A glutamate ends the chain of this target, a DUF7660 domain-containing protein from Pseudomonas, and sits in a binding site made of loops and helices. The binder is a nanobody, numbered sequentially rather than by an antibody scheme. Nothing here is tested at the bench: the structures and all effects on binding are computed.

Target: MTMSVDLDELLERVTDEQSFIEFVAALGADFSRERALEKATPSSAYQAGALGWENGSVDTFLDAAAAWAMATSRNAQADAAVSNVWQRCAEILLAGKFYE

Starting nanobody: QVQLVESGGGLVQPGGSLRLSCAASGSDLSDFHSGWYRQAPGEQRESVASMKSKGSIKYADSVKGRFTISRDNAKNTVALQMNSLKPEDTAVYYCHALLYVDNRLRRYWGQGTQVTVSS

The predicted pose of the binder on its target:
């Protein structure tokens, strides 16, 4: 049985500091798991790994997160019923995995 | 409401070809990240091919050179051309998109389409 956590499901549940901390930890574990899978079956730098990581270094990850955050900041919450800053921060970090 | 609808799966002999298509409604596939995952029985879902908003493409090692992802922005579709199919390609193939809609970042999945490679 695989112990991996579905990041998309976790993201939906981020509402406070504790759930955000859990998300951050899960995101890091997801990267570590992909690195472990790549050691067993290496892929090239221009290929997505089995778990879909697009950015494999701290600088490219942070650049992607920042770029997505900037591109979406004009849509920042005007609706009081929408989720809080912890949810937004988790979304920014997830974008670091996938954005360019 | 975002919907992704896959088509094109089926049964094919080893060495054959199939073309999967995924039509999106309720959002623009070119906005962020989309592509294809697959899952064989008893296995984890794995990324097969992905495309980013600016057109950058990545493939899993196991399909490189045999599969081609493409996106038609005017039709809001993403497709997967699968050539030289092998029995290990047998799986349910899922279209997915990670999209920012109504101020939330969410991943959307299609229903899945079965691809079976068997003689």
């Amino acid at each position: 049985m695989t112990m991996s956590v579905d990041l998309d499901e976790l993201l939906e549940r981020v509402t406070d500091e504790q759930s955000f901390i859990e998300f951050v930890a899960a995101l890091g574990a997801d990267f570590s798991r992909e690195r472990a899978l790549e050691k067993a079956t290496p892929s090239s730098a221009y290929q997505a790994g089995a778990l879909g990581w697009e950015n494999g270094s701290v600088d490219t990850f942070l650049d992607a997160a920042a770029a997505w955050a900037m591109a979406t900041s004009r849509n920042a919450q005007a609706d009081a019923a929408v989720s809080n800053v912890w949810q937004r921060c988790a979304e920014i970090l997830l974008a670091g995995k996938f954005y360019e | 409401q975002v919907q992704l609808v896959e088509s094109g799966g089926g049964l094919v002999q080893p060495g054959g070809s199939l073309r999967l298509s995924c039509a999106a409604s309720g959002s623009d596939l070119s906005d962020f990240h989309s592509g294809w995952y697959r899952q064989a029985p008893g296995e984890q879902r794995e990324s097969v091919a992905s495309m980013k908003s600016k057109g950058s493409i990545k493939y899993a090692d196991s399909v490189k050179g045999r599969f081609t992802i493409s996106r038609d922005n005017a039709k809001n579709t993403v497709a997967l051309q699968m050539n030289s199919l092998k029995p290990e390609d047998t799986a349910v193939y899922y279209c997915h998109a990670l999209l920012y809609v109504d101020n939330r970042l969410r991943r959307y999945w299609g229903q899945g389409t079965q691809v079976t490679v068997s003689s």

At the start, the binder's CDR3 lies against the target's helices, CDR1 touches an aromatic patch, and CDR2 faces the target's Glu54 and Glu100. Each step makes one substitution in the incumbent, the best binder so far.

## Step 1: CDR3 position 107

The substitution is arginine 107 to proline. The arginine forms a salt bridge with the target's Asp8 and packs against its Phe98. What proline does to predicted binding is weaken it, so arginine stays.

Proline still touches Asp8, but the bridge and the Phe98 contact are gone. A new hydrogen bond from the binder's Trp109 to Asp8 apparently cannot compensate.

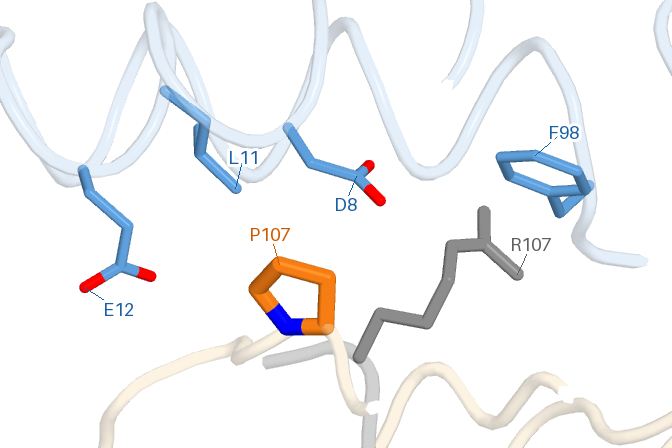
Arginine 107 to proline near the target's Asp8 and Phe98, with the old side chain gray, the new one orange and target residues blue. These views use one predicted model apiece and draw its polar contacts as dashes; some don't hold up in repeat predictions, and the text doesn't count them.

## Step 2: CDR2 position 52

Lysine 52, which rests against the target's Glu54 and Glu100, goes to arginine. For this variant, the modelled strength of binding grows, and it becomes the incumbent.

Arginine forms salt bridges with both glutamates and hydrogen bonds to the target's Asn55 and Tyr99 backbone. Its broad guanidinium group probably reaches more partners at once than lysine's single amine.

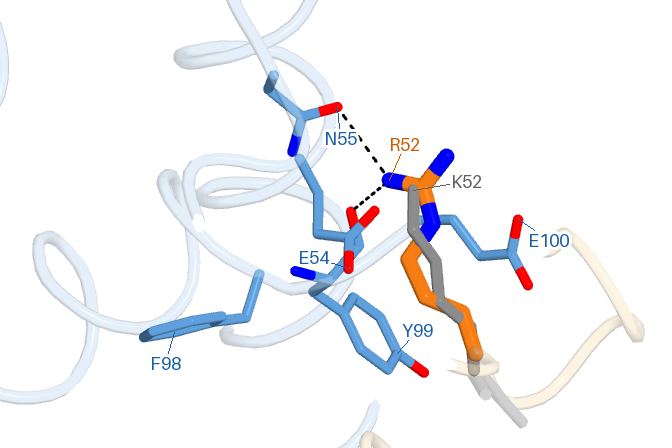
Lysine 52 to arginine, with the target's Glu54, Asn55, Tyr99 and Glu100.

## Step 3: CDR2 position 54

Next is lysine 54 to serine. The lysine lies against the target's Glu100 and bonds to it through its backbone. Introducing serine is expected to lower binding sharply, so lysine is kept.

The variant has no reliable modelled position, leaving the cause uncertain. Losing a positive charge beside an acidic residue may contribute.

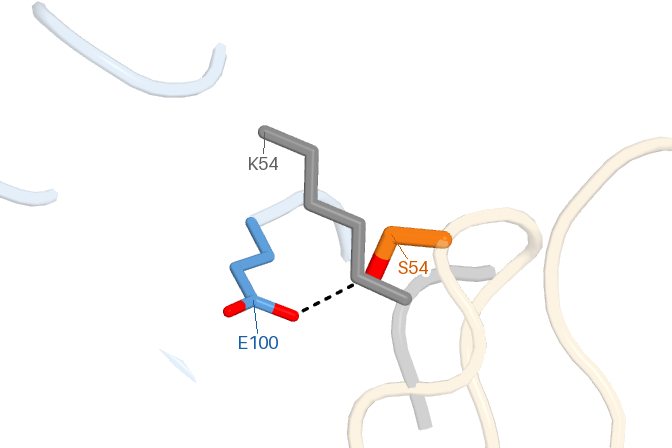
Lysine 54 to serine beside the target's Glu100.

## Step 4: CDR2 position 58

Lysine 58 to leucine replaces a residue that hydrogen bonds to the target's Trp53 backbone and touches its Glu54. The variant shows much poorer predicted binding and is dropped.

Leucine still meets Glu54 but has no side-chain donor, and the binder's Arg52 loses its bridge to Glu100. This spot seems to need more than hydrocarbon contact.

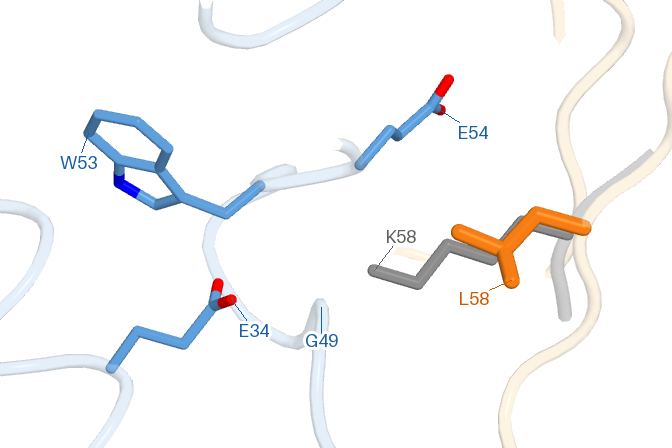
Lysine 58 to leucine near the target's Trp53 and Glu54.

## Step 5: CDR2 position 53

Serine 53, whose backbone bonds to the target's Glu100, goes to asparagine. What this does to computed binding is strengthen it, and the incumbent now carries Arg52 and Asn53.

Asparagine packs against the target's Tyr99 and Glu100 and hydrogen bonds to the Glu100 backbone. The binder's Gly55 and Ser56 also gain backbone bonds to Glu100, suggesting that the whole turn fits more closely around the chain end.

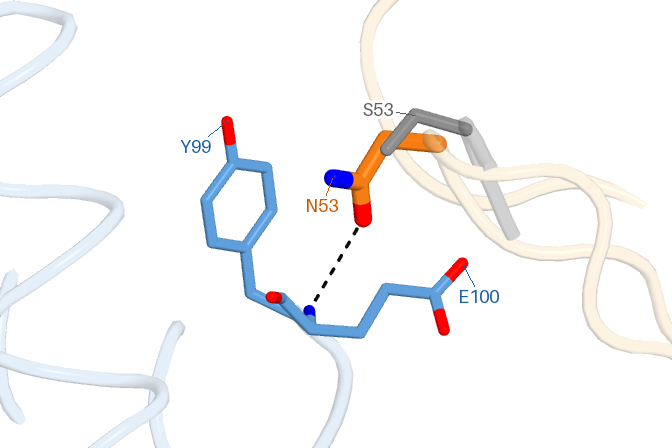
Serine 53 to asparagine, with the target's Tyr99 and Glu100.

## Step 6: CDR2 position 52

Arginine 52 to lysine restores the original residue, now beside Asn53. The arginine bridges the target's Glu54 and Glu100 and bonds to its Asn55 and Tyr99. The predicted strength of binding shrinks, and arginine stays.

Lysine touches both glutamates but makes none of those bonds, so positive charge alone appears insufficient.

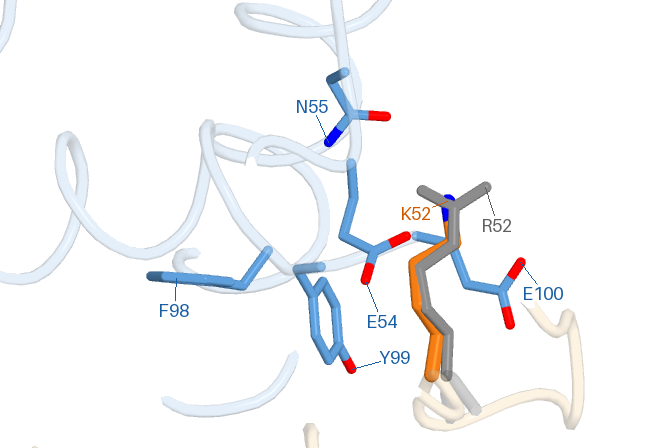
Arginine 52 to lysine between the target's Glu54 and Glu100.

## Step 7: CDR2 position 53

Asparagine 53 to tyrosine alters the residue touching the target's Tyr99 and Glu100. Introducing tyrosine is predicted to lower binding greatly, and the incumbent stands.

The ring meets Tyr99, but the side-chain bond to the Glu100 backbone disappears, as does the backbone bond from the binder's Ser56. Aromatic packing seems a poor trade for these.

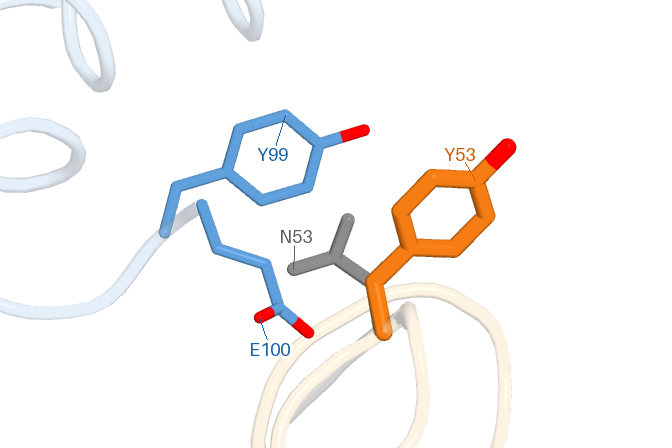
Asparagine 53 to tyrosine beside the target's Tyr99 and Glu100.

## Step 8: CDR2 position 53

Asparagine 53 to threonine swaps the amide bonded to the target's Glu100 backbone for a branched alcohol. The variant shows poorer modelled binding and is set aside.

Threonine keeps only a backbone bond to Glu100. The binder's Gly55 and Ser56 lose theirs, and Arg52 loses its bridge to Glu54. Being small and polar is apparently not enough to support the turn.

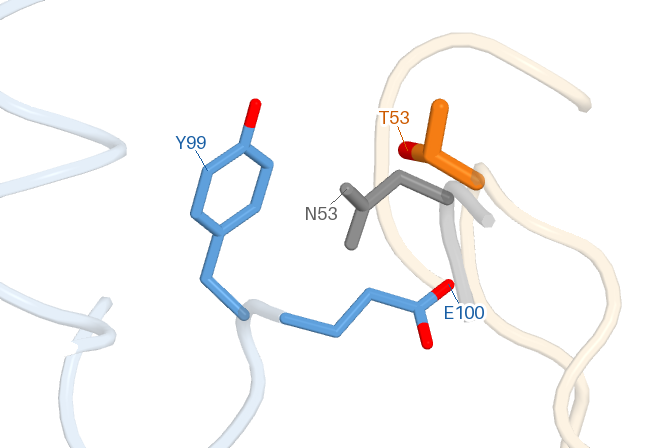
Asparagine 53 to threonine near the target's Tyr99 and Glu100.

## Step 9: CDR2 position 52

Arginine 52 to methionine puts a long, neutral chain where arginine pairs with the target's Glu54 and Glu100. What it does to expected binding is weaken it, so arginine remains.

Methionine touches both glutamates without bonding to them, which likely explains the loss. The binder's Arg107 also ends up near a like charge, the target's Lys97.

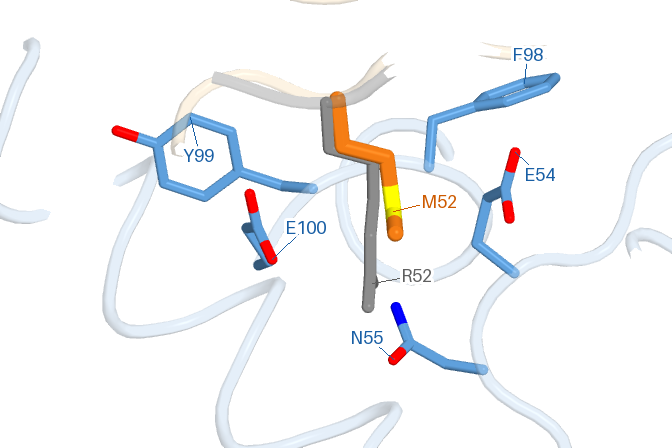
Arginine 52 to methionine, with the target's Glu54 and Glu100.

## Step 10: CDR2 position 52

Arginine 52 to leucine places a branched hydrocarbon at the same salt-bridging position. For this variant, the computed strength of binding shrinks considerably, and the incumbent holds.

Leucine only packs against the target's two glutamates. The binder's Lys58 picks up a bridge to Glu54, but Ser56 loses its backbone bond to Glu100. A nonpolar group probably sits badly between these acids.

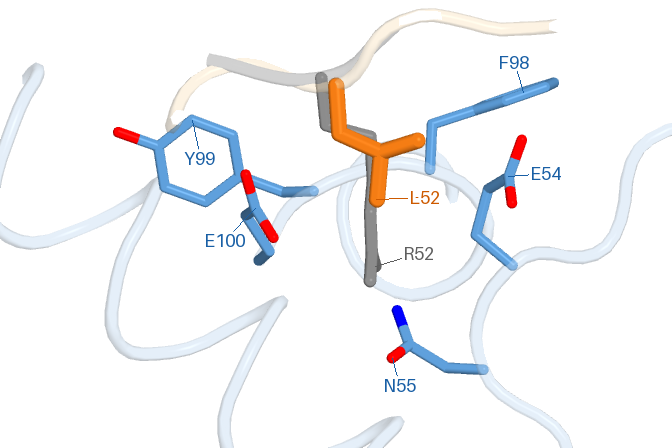
Arginine 52 to leucine between the target's Glu54 and Glu100.

## Step 11: CDR2 position 53

Asparagine 53 to leucine roughly preserves the size of the side chain contacting the target's Tyr99 and Glu100. Introducing leucine is expected to lower binding steeply, so asparagine stays.

Leucine retains just a backbone bond to Glu100, while the binder's Gly55 and Ser56 lose theirs. That points to the amide mattering more than its bulk.

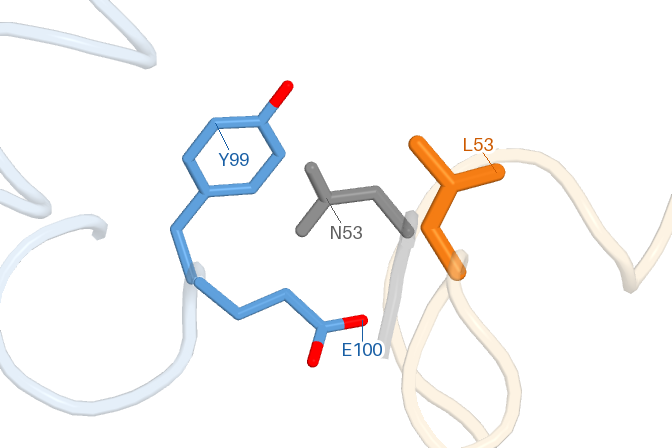
Asparagine 53 to leucine beside the target's Tyr99 and Glu100.

## Step 12: CDR2 position 56

Serine 56, which bonds to the target's Glu100 through both backbone and hydroxyl, goes to glycine. The variant shows poorer predicted binding and is not kept.

The backbone bond survives, so the missing hydroxyl is the likeliest cause, perhaps along with a floppier turn.

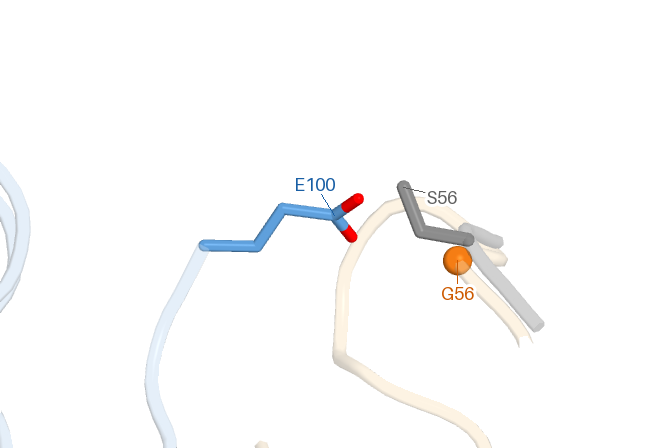
Serine 56 to glycine next to the target's Glu100.

## Step 13: CDR2 position 52

Arginine 52 to asparagine sets a short amide in place of the group linking the target's Glu54, Asn55, Tyr99 and Glu100. What it does to modelled binding is weaken it severely, and arginine is retained.

Asparagine hydrogen bonds to both glutamates, but without charge. The binder's Ser47, Ser50 and Lys54 each lose a bond to the target, suggesting that the shorter residue disturbs the wider fit.

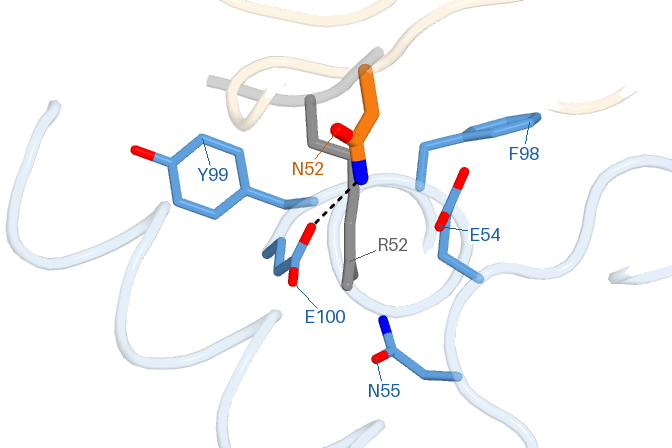
Arginine 52 to asparagine, with the target's Glu54, Asn55, Tyr99 and Glu100.

## Step 14: CDR1 position 32

Phenylalanine 32 to tyrosine adds a hydroxyl to a ring nestled among the target's Trp68, Ala95, Phe98 and Tyr99. The predicted strength of binding shrinks dramatically, so phenylalanine stays.

Tyrosine merely grazes Trp68 and loses the other contacts. This hydrophobic pocket probably has no room or partner for a hydroxyl.

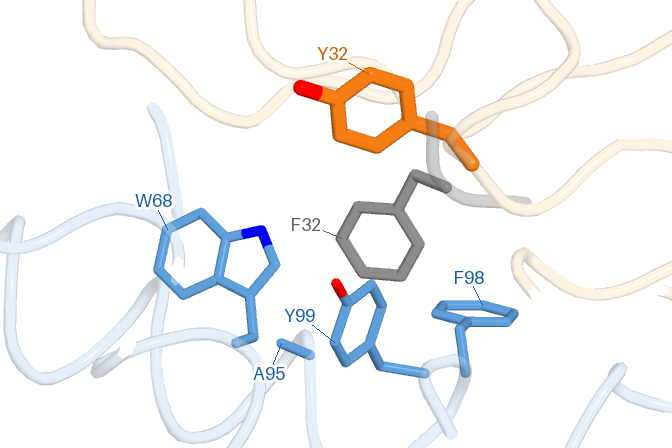
Phenylalanine 32 to tyrosine among the target's Trp68, Ala95, Phe98 and Tyr99.

## Step 15: CDR2 position 52

Arginine 52 to threonine shortens the residue bridging the target's Glu54 and Glu100. Introducing threonine is computed to lower binding, leaving the incumbent in place.

Threonine touches both acids and bonds to Glu100, but the binder's Lys54, Gly55 and Ser56 lose their backbone bonds there. Arginine may help seat the turn. The contacts do not explain why threonine costs less than asparagine.

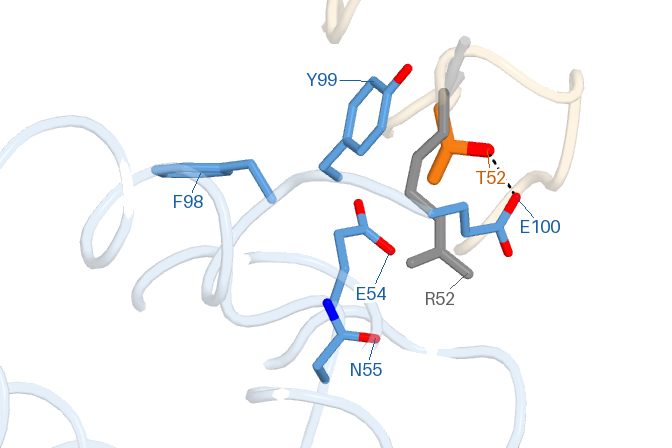
Arginine 52 to threonine near the target's Glu54 and Glu100.

## Step 16: CDR2 position 53

Asparagine 53 to isoleucine makes the residue beside the target's Tyr99 and Glu100 nonpolar. The variant shows poorer expected binding and is discarded.

Isoleucine packs on Tyr99 and keeps a backbone bond to Glu100, but the binder's Ser56 loses its own and Arg52 its bridge to Glu54. The absent amide again seems responsible, though why leucine fares worse is unclear.

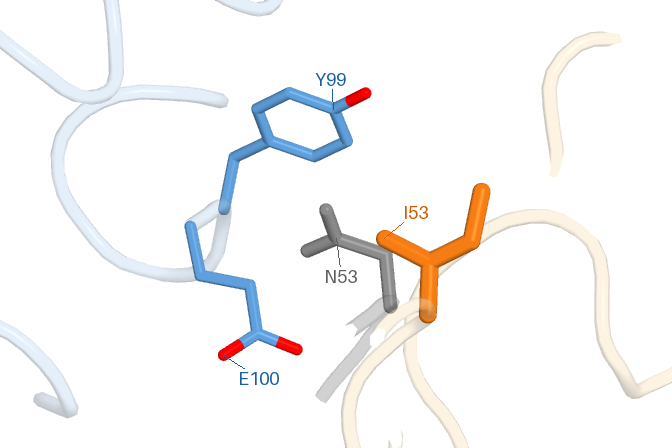
Asparagine 53 to isoleucine, with the target's Tyr99 and Glu100.

## Step 17: CDR2 position 58

Lysine 58 to tyrosine replaces the amine bonded to the target's Trp53 backbone, next to its Glu54. What it does to predicted binding is weaken it drastically, so lysine stays.

No dependable arrangement of the complex emerges, so there are no contacts to read. Like leucine, tyrosine lacks the flexible, charged tip this spot may need.

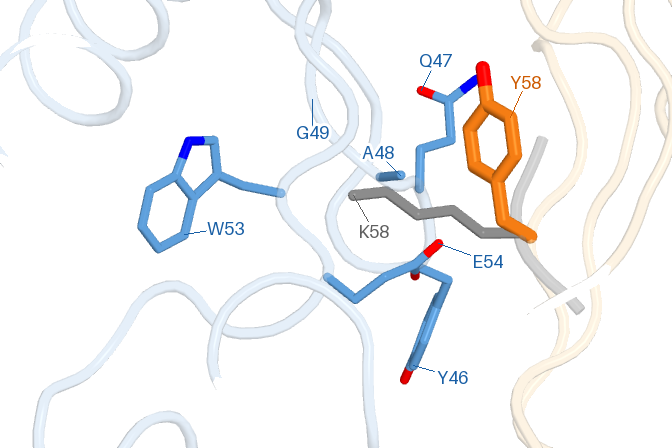
Lysine 58 to tyrosine beside the target's Gln47, Trp53 and Glu54.

## What this target wants

The best design combines lysine 52 to arginine with serine 53 to asparagine. Its predicted binding is far better than the start's, with moderate confidence in the modelled interface.

Final nanobody: QVQLVESGGGLVQPGGSLRLSCAASGSDLSDFHSGWYRQAPGEQRESVASMRNKGSIKYADSVKGRFTISRDNAKNTVALQMNSLKPEDTAVYYCHALLYVDNRLRRYWGQGTQVTVSS

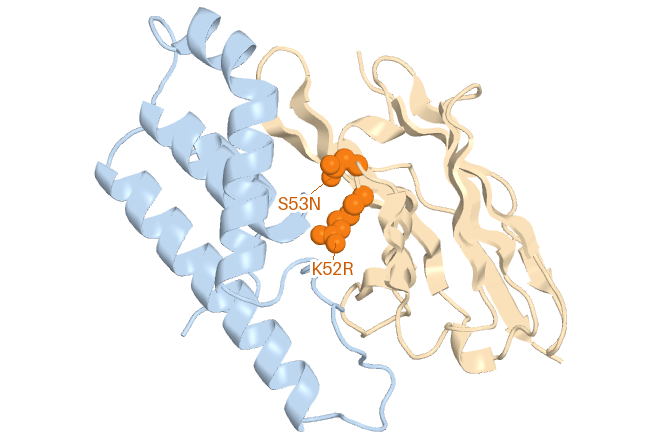
The final complex, with the target pale blue, the binder pale orange and the changed side chains as orange spheres.

The predictions favor a positively charged, hydrogen-bonding CDR2 around the target's Glu54 and Glu100. In the binder, that means arginine at 52 to bridge both acids, asparagine at 53 to bond to the chain end, a serine hydroxyl at 56, and lysines at 54 and 58.

They also favor phenylalanine at 32 for the aromatic pocket and arginine at 107 for the target's Asp8. The binder's Arg104 and Arg106 pair with further acids, and Leu98, Tyr100 and Leu105 pack on the helices, though none of these was varied.

Avoid neutral residues at 52, 54 and 58, hydrophobic or branched ones at 53, a ring hydroxyl at 32 and proline at 107. Even similar-looking swaps, such as lysine for Arg52, are predicted to cost binding.